# Reading the interface of a minibinder against a DUF1798 family protein

The starting design is a helical minibinder of 77 residues, modelled against a largely helical surface of a DUF1798 family protein from Bacillaceae.

Target sequence: MDNQKVYILTLKLIQENQFLLNTYMNVRESGMAKDFFQDVQPYCDELKAAIDEWLPLAVLWVETNQPKHLFAIQLKNTAENLQMVSVRAFYPETSLKRFKSHIQSIDYVLNRLKDELEG

Starting design: QRRRRRSSRRRRRAVRRYIRLFVRWFRRHGAKDDAEARKLRRLLRKEARGADADELIYELIDLMEELFAAYDAAAAQ

The two are predicted to dock like this:
Amino acid sequence: MDNQKVYILTLKLIQENQFLLNTYMNVRESGMAKDFFQDVQPYCDELKAAIDEWLPLAVLWVETNQPKHLFAIQLKNTAENLQMVSVRAFYPETSLKRFKSHIQSIDYVLNRLKDELEG
Amino acid sequence: QRRRRRSSRRRRRAVRRYIRLFVRWFRRHGAKDDAEARKLRRLLRKEARGADADELIYELIDLMEELFAAYDAAAAQ
């Protein structure tokens, strides 16, 4: 049951990470400022809740199963970076290339865990 | 009046949470100098003194953009 829960949450975070890239591009193109408390905070708080549920399960799984080239520290860094890019996505004043790079780094770790859970 | 007061308290708590998130993130991923940490701590002091939450959050967002610009420049090295 816990493996299925961490798998479902991992899939969710992969999708949310992709949504953040799209959000960055859409906000950057439109130039329309978002109201932090009305538009940004509710999304970021929901995402944080999902990350907080996911991280201890993901860490436990990795520490128990010891897959090659996937470590608890990578999961912890991914959780922190996902929370930060979730705010950054709504305020895209900096380089799109570097934002994509951060999204890709998060995507790599999440997909590594997804692949290990699948198989 | 009561509704406005509750919304202001919730916004102040949220601002404090997000400033602390940025402090933690900066300590792990930011440049080693203290300038940005001092700016973030200044925002915490403003919040404790009752500064307006809407003003504080947009000061944080402006500072965040400085942090990410510096981080992105360092990553290019």

On binder helix 1, R11 and V15 rest against target F37, Y18 reaches target F36, C44 and V87, and L21, F22 and W25 gather around target M84. Binder R17 and R28 form salt bridges with target D45 and E80, respectively. On helix 3, I57, I61 and M64 together cover target F36, F37, V87 and Y91, while F68 meets target M84 and R88, and D72 pairs with that arginine.

The structures here are computed, and every outcome comes from comparing predicted interfaces, with nothing measured. Each variant makes its substitutions in the incumbent, the best binder so far.

## E65S and Y71R

Is predicted binding preserved, improved or reduced following E65S and Y71R?

Result: Greatly reduced, so the starting design stays. Binder E65 lies against the similarly charged target E93, which serine only grazes. Binder Y71 brushes target H102, whereas arginine finds no steady partner. Removing an apparent repulsion sounds helpful, and these small contact changes leave the size of the loss unexplained.

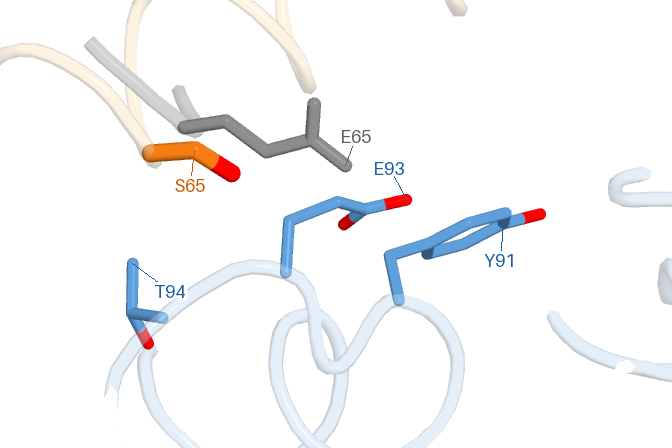
E65S is shown near target Y91, E93 and T94, with the old side chain gray, the new one orange and target residues blue. In every panel, a dashed line is a polar contact in that particular model; a bond that most other predictions lack is treated as absent in the text.

## R11Q and A53K

Is there any binding penalty from R11Q and A53K?

Result: Yes, a penalty is predicted, and both are dropped. Position 11 still leans on target F37, and position 53 still skims it. Elsewhere, binder R17 gains contact with target K48, but binder Y18 loses its packing on target C44 and its hydrogen bond to target D45. The cost may therefore be indirect.

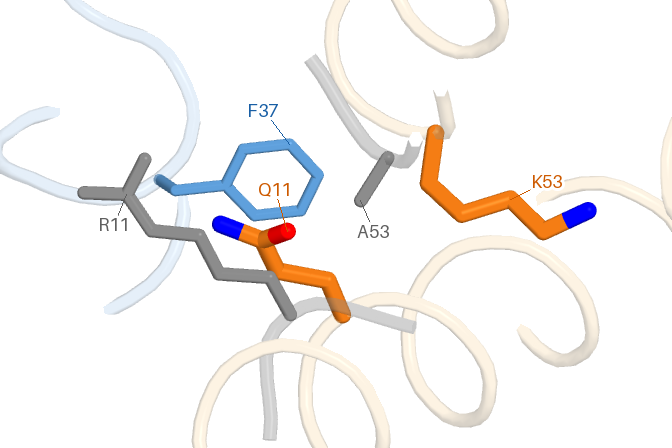
R11Q and A53K are shown beside target F37.

## F22Y and D54N

Is it true that F22Y with D54N would impair recognition of the target?

Result: Not true; predicted recognition improves, and both enter the incumbent. Tyrosine keeps the ring against target M84, adds a hydrogen bond to its backbone and reaches target V87. Neutral N54 settles against target F37, which aspartate hardly touched. Either the added hydroxyl or the removal of charge beside an aromatic ring could be responsible.

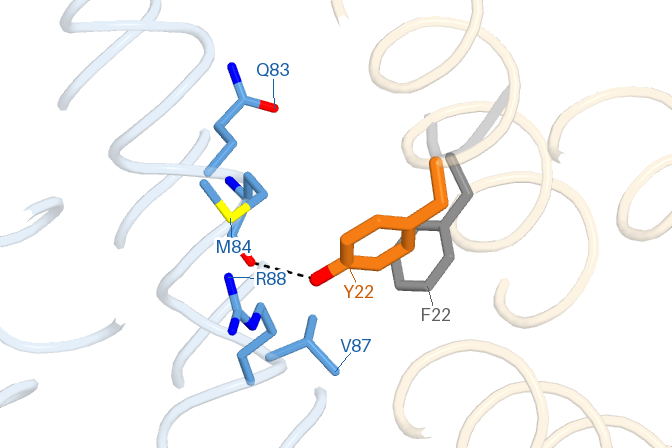
F22Y is shown with target Q83, M84, V87 and R88.

## I57F and I61V

What is the call on I57F with I61V: keep, cut or indifferent?

Result: Cut; predicted binding worsens sharply. In the incumbent, I57 sits against target F36 and F37, and I61 against target Y91. The variant cannot be placed reliably, so there are no new contacts to read. Enlarging one side chain while shrinking its neighbor a turn away may spoil the fit to this aromatic patch.

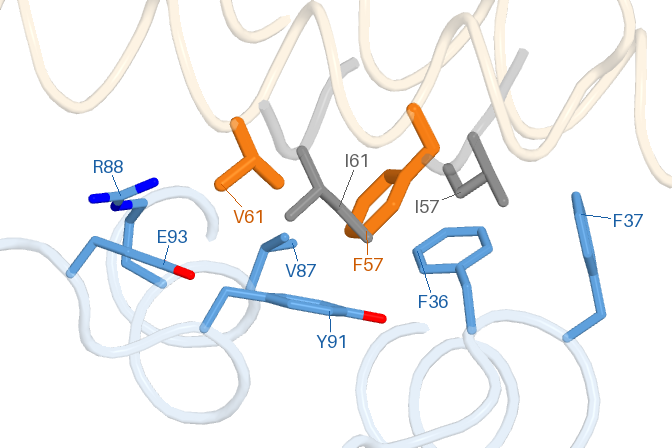
I57F and I61V are shown among target F36, F37, V87, R88, Y91 and E93.

## V15D and D72N

Can the variant with V15D and D72N out-bind the incumbent?

Result: No, it is predicted to fall far short. Beforehand, binder V15 touches target F37, while binder D72 bridges to target R88 and contacts target R98. Afterwards, the binder's placement is uncertain. Putting charge beside a hydrophobic ring and removing it beside two arginines are both plausible causes.

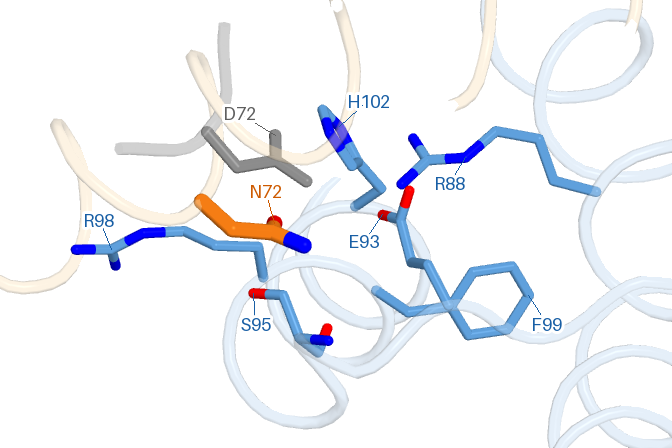
D72N is laid onto the earlier design's pose, near target R88, E93, S95, R98, F99 and H102.

## R11V and H29E

Do R11V and H29E preserve, improve or reduce binding?

Result: They reduce predicted binding substantially, and neither is kept. Valine maintains contact with target F37, while E29 gives up histidine's light touch on target E80 and N81. Binder R24 gains a salt bridge to target E80, but binder R28 loses packing there, and binder D72 loses its bridge to target R88. A new acid near target E80 may be unsettling the interface.

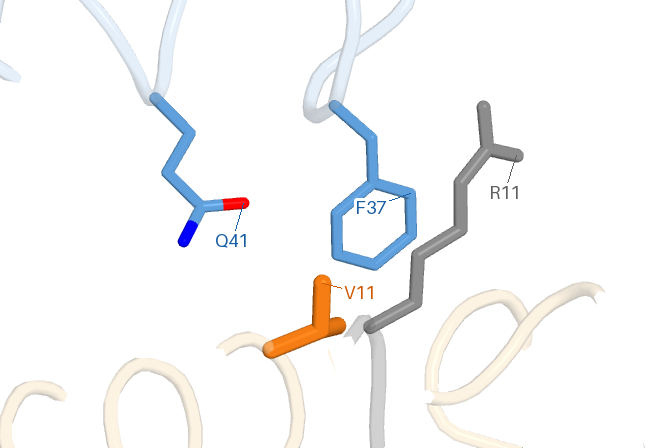
R11V is shown with target F37 and Q41.

## V15T and Y58A

Do V15T and Y58A carry a binding penalty?

Result: None; the prediction is a bonus, and both are carried forward. Threonine only brushes target F37, where valine packed. Binder Y58, by now just skirting target K34, D35 and F36, becomes an alanine with no steady contact. Shedding a bulky, little-used ring might ease the fit, but the contacts do not explain the gain.

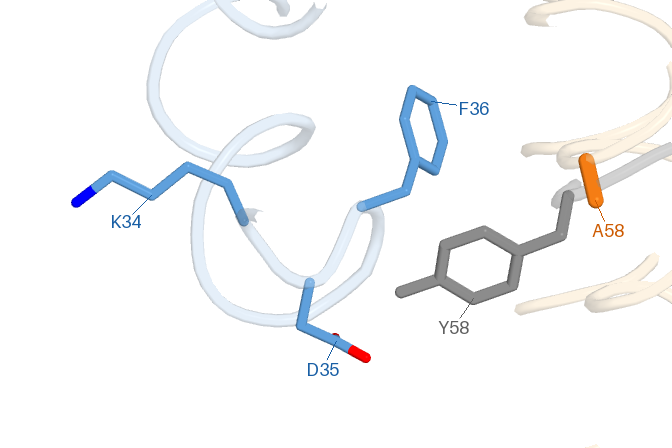
Y58A is shown near target K34, D35 and F36.

## I57F

I57F alone would impair recognition of the target: true or not?

Result: True; predicted recognition is severely impaired, so isoleucine stays. Phenylalanine keeps target F36 and reaches target V87 and Y91, but lets go of target F37. Although binder N54 gains hydrogen bonds, binder R28 and H29 both lose interactions with target E80. The larger ring probably shifts how the whole binder sits.

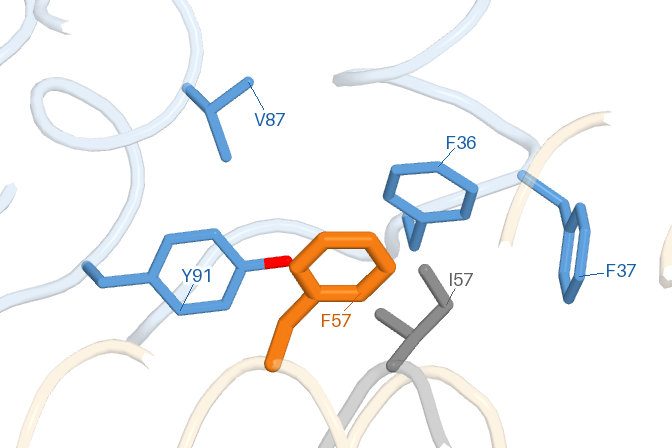
I57F is shown among target F36, F37, V87 and Y91.

## R11E and D72E

Keep, cut or indifferent: where do R11E and D72E land?

Result: Indifferent; predicted binding is about flat, and the incumbent stands. Position 11 stays against target F37 despite its reversed charge. Binder D72 at this stage bridges to target R98 and hydrogen-bonds to target H102; glutamate loses the latter but bridges to both target R88 and R98. Either acid appears able to serve this basic patch.

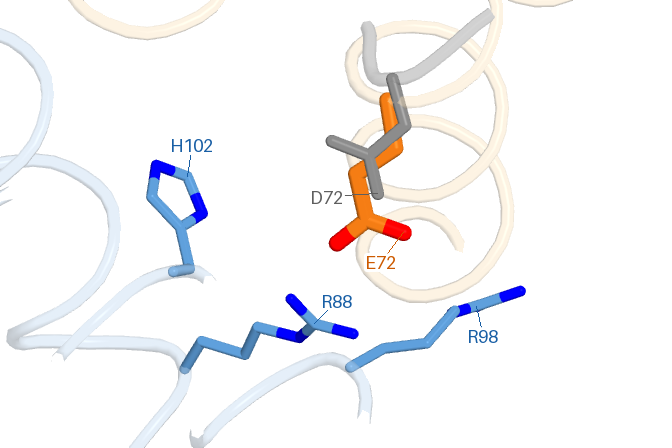
D72E is shown with target R88, R98 and H102.

## D62M

Can the D62M variant out-bind the incumbent?

Result: No, it falls short in the prediction. Binder D62 has no steady partner, and methionine gains one in target E93. Yet binder W25 and H29 lose their hydrogen bonds to target N81 and E80, and binder R28 loses packing on the latter. These losses on helix 1 seem to outweigh the gains on helix 3.

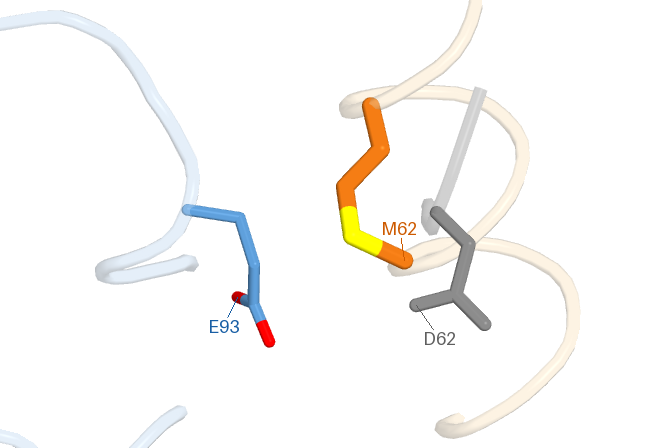
D62M is shown beside target E93.

## E65R and Y71S

Following E65R and Y71S, is binding preserved, improved or reduced?

Result: Predicted binding is much reduced, and the pair is discarded. Arginine removes the like-charge pairing with target E93 but only grazes that loop. Serine loses tyrosine's hydrogen bond to target N81, and the bonds from binder H29 to target E80 and binder D72 to target H102 also go. Positions 65 and 71 again change together, so their effects remain entangled.

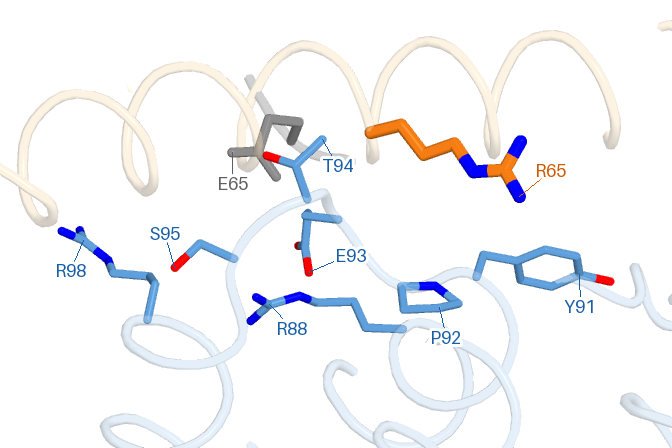
E65R is shown with target R88, R98 and the stretch from Y91 to S95.

## R24S and D72K

Is there a price in binding for R24S and D72K?

Result: Yes, a heavy one is predicted, leaving the incumbent in place. Position 24 has no steady target contact before or after. Lysine at 72 forfeits the salt bridge to target R98 and the hydrogen bond to target H102, while binder F68 slips off target R88. Positive charge facing a basic patch is the likelier cause, though it is not tested alone.

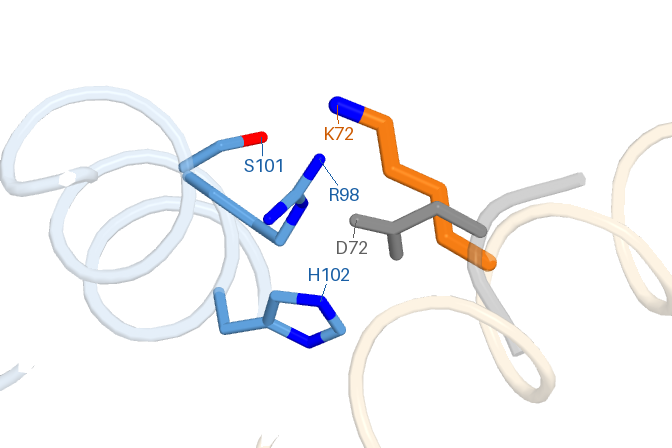
D72K is shown near target R98, S101 and H102.

## L21R

Would it be true to say that L21R impairs recognition?

Result: No; modelled recognition improves, and R21 joins the incumbent. Leucine at this point rests on target K48. Arginine keeps that contact, reaches target M84 and forms a salt bridge with target D45, while binder Y18 gains target Q41. Its long stem apparently supplies packing while its tip finds the acid, enough to offset the nearby positive charge of target K48.

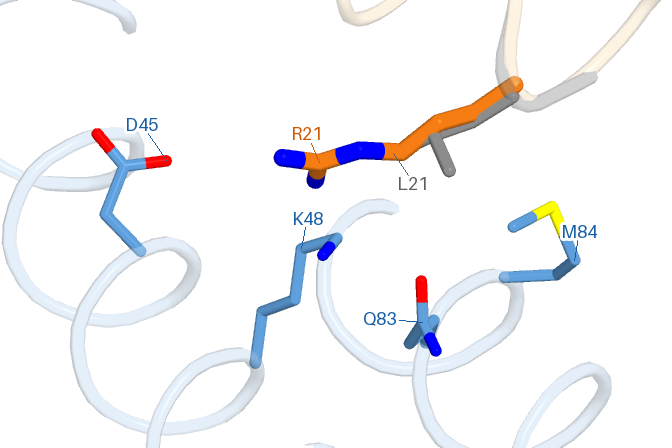
L21R is shown with target D45, K48, Q83 and M84.

## R20D and F68D

What is the verdict on R20D with F68D: keep, cut or indifferent?

Result: Cut; computed binding is far worse. Position 20 has no steady partner either way. Binder F68 spans target M84, V85, R88 and H102, and aspartate trades that coverage for a salt bridge to target R88 and contact with target R98. Binder Y22 and W25 also lose hydrogen bonds. A charge pair seems a poor replacement for the ring.

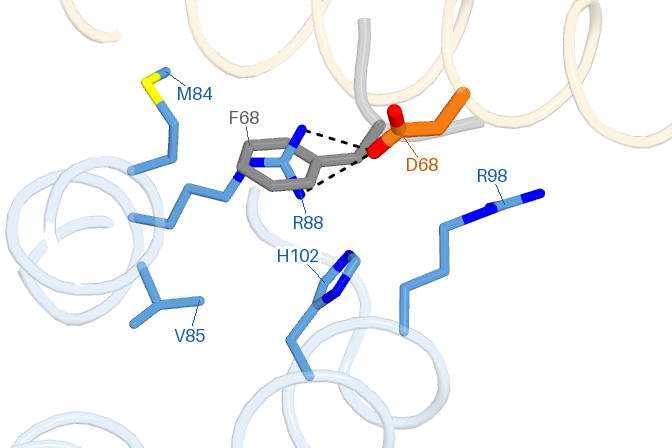
F68D is shown among target M84, V85, R88, R98 and H102.

## F68L and D72V

Can a variant carrying F68L and D72V bind better than the incumbent?

Result: No, its predicted binding trails by a wide margin. Leucine retains target R88 and H102 but misses target M84 and V85. Valine keeps none of aspartate's hold on target R98 and H102. Reduced hydrophobic reach, lost polar pairing or both could account for the drop.

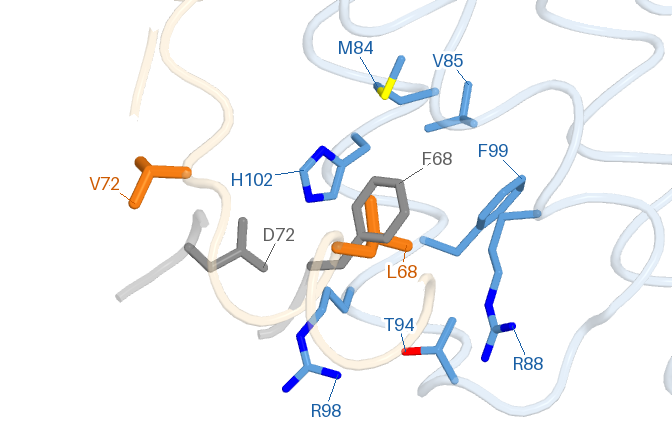
F68L and D72V are shown with target M84, V85, R88, T94, R98, F99 and H102.

## A14I and F68D

With A14I and F68D, does binding hold, improve or decline?

Result: It declines in the prediction, so neither is adopted. Isoleucine extends position 14 from target Q41 to target F36 and F37 as well. Binder D68 again swaps broad packing for a bridge to target R88, and binder W25 again loses its bond to target N81. The loss is milder than with R20D, perhaps because I14 partly compensates.

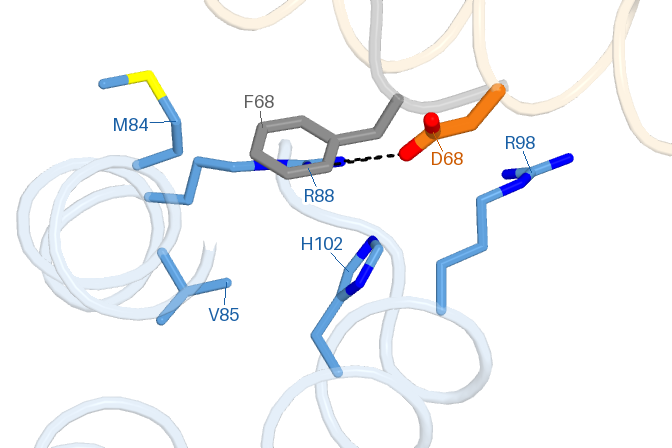
F68D is shown facing target M84, V85, R88, R98 and H102.

## R11E and F26V

Does any binding penalty come with R11E and F26V?

Result: Yes, a penalty is expected, and the incumbent remains. Position 11 still lies on target F37, and neither residue at 26 steadily touches the target, so the contacts offer no explanation. Since R11E was tolerated alongside D72E, F26 may support the binder's own fold, but no variant isolates it.

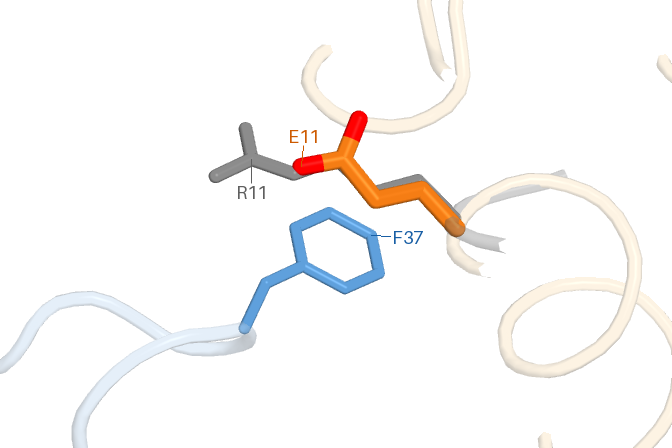
R11E is shown beside target F37.

## The resulting design and what the target wants

The best design carries V15T, L21R, F22Y, D54N and Y58A. Its interface is confidently modelled, and its predicted binding is far better than that of the start.

Final design: QRRRRRSSRRRRRATRRYIRRYVRWFRRHGAKDDAEARKLRRLLRKEARGADANELIAELIDLMEELFAAYDAAAAQ

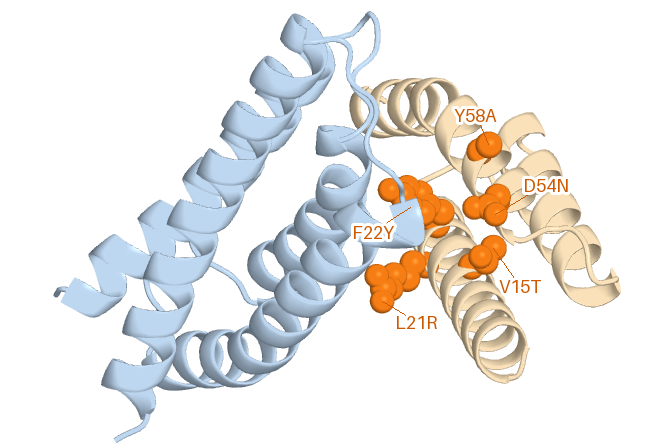
The final complex is shown with the target pale blue, the binder pale orange and the side chains that differ from the start as orange spheres.

On binder helix 1, the predictions favor side chains that combine packing with a polar partner. Y18, Y22 and W25 supply hydrogen-bonding rings around target M84 and V87. Arginines at 17 and 21 meet target D45, while R28 and H29 engage target E80. Only L21R shows its benefit alone; the other retained substitutions arrive in pairs.

On helix 3, they favor aliphatic side chains at 57, 61 and 64 against target F36, F37, V87 and Y91, a broad aromatic ring at 68, and an acid at 72 facing target R98. Binder E65 and Y71 also look worth keeping: in the final model, the first bridges to target R88 and R98, and the second hydrogen-bonds to target N81.

The predictions disfavor phenylalanine at 57 and methionine at 62 and, on the evidence of paired substitutions, losing the ring at 68 or the negative charge at 72. New contacts appear most useful when they leave the existing network around target E80, N81 and M84 intact.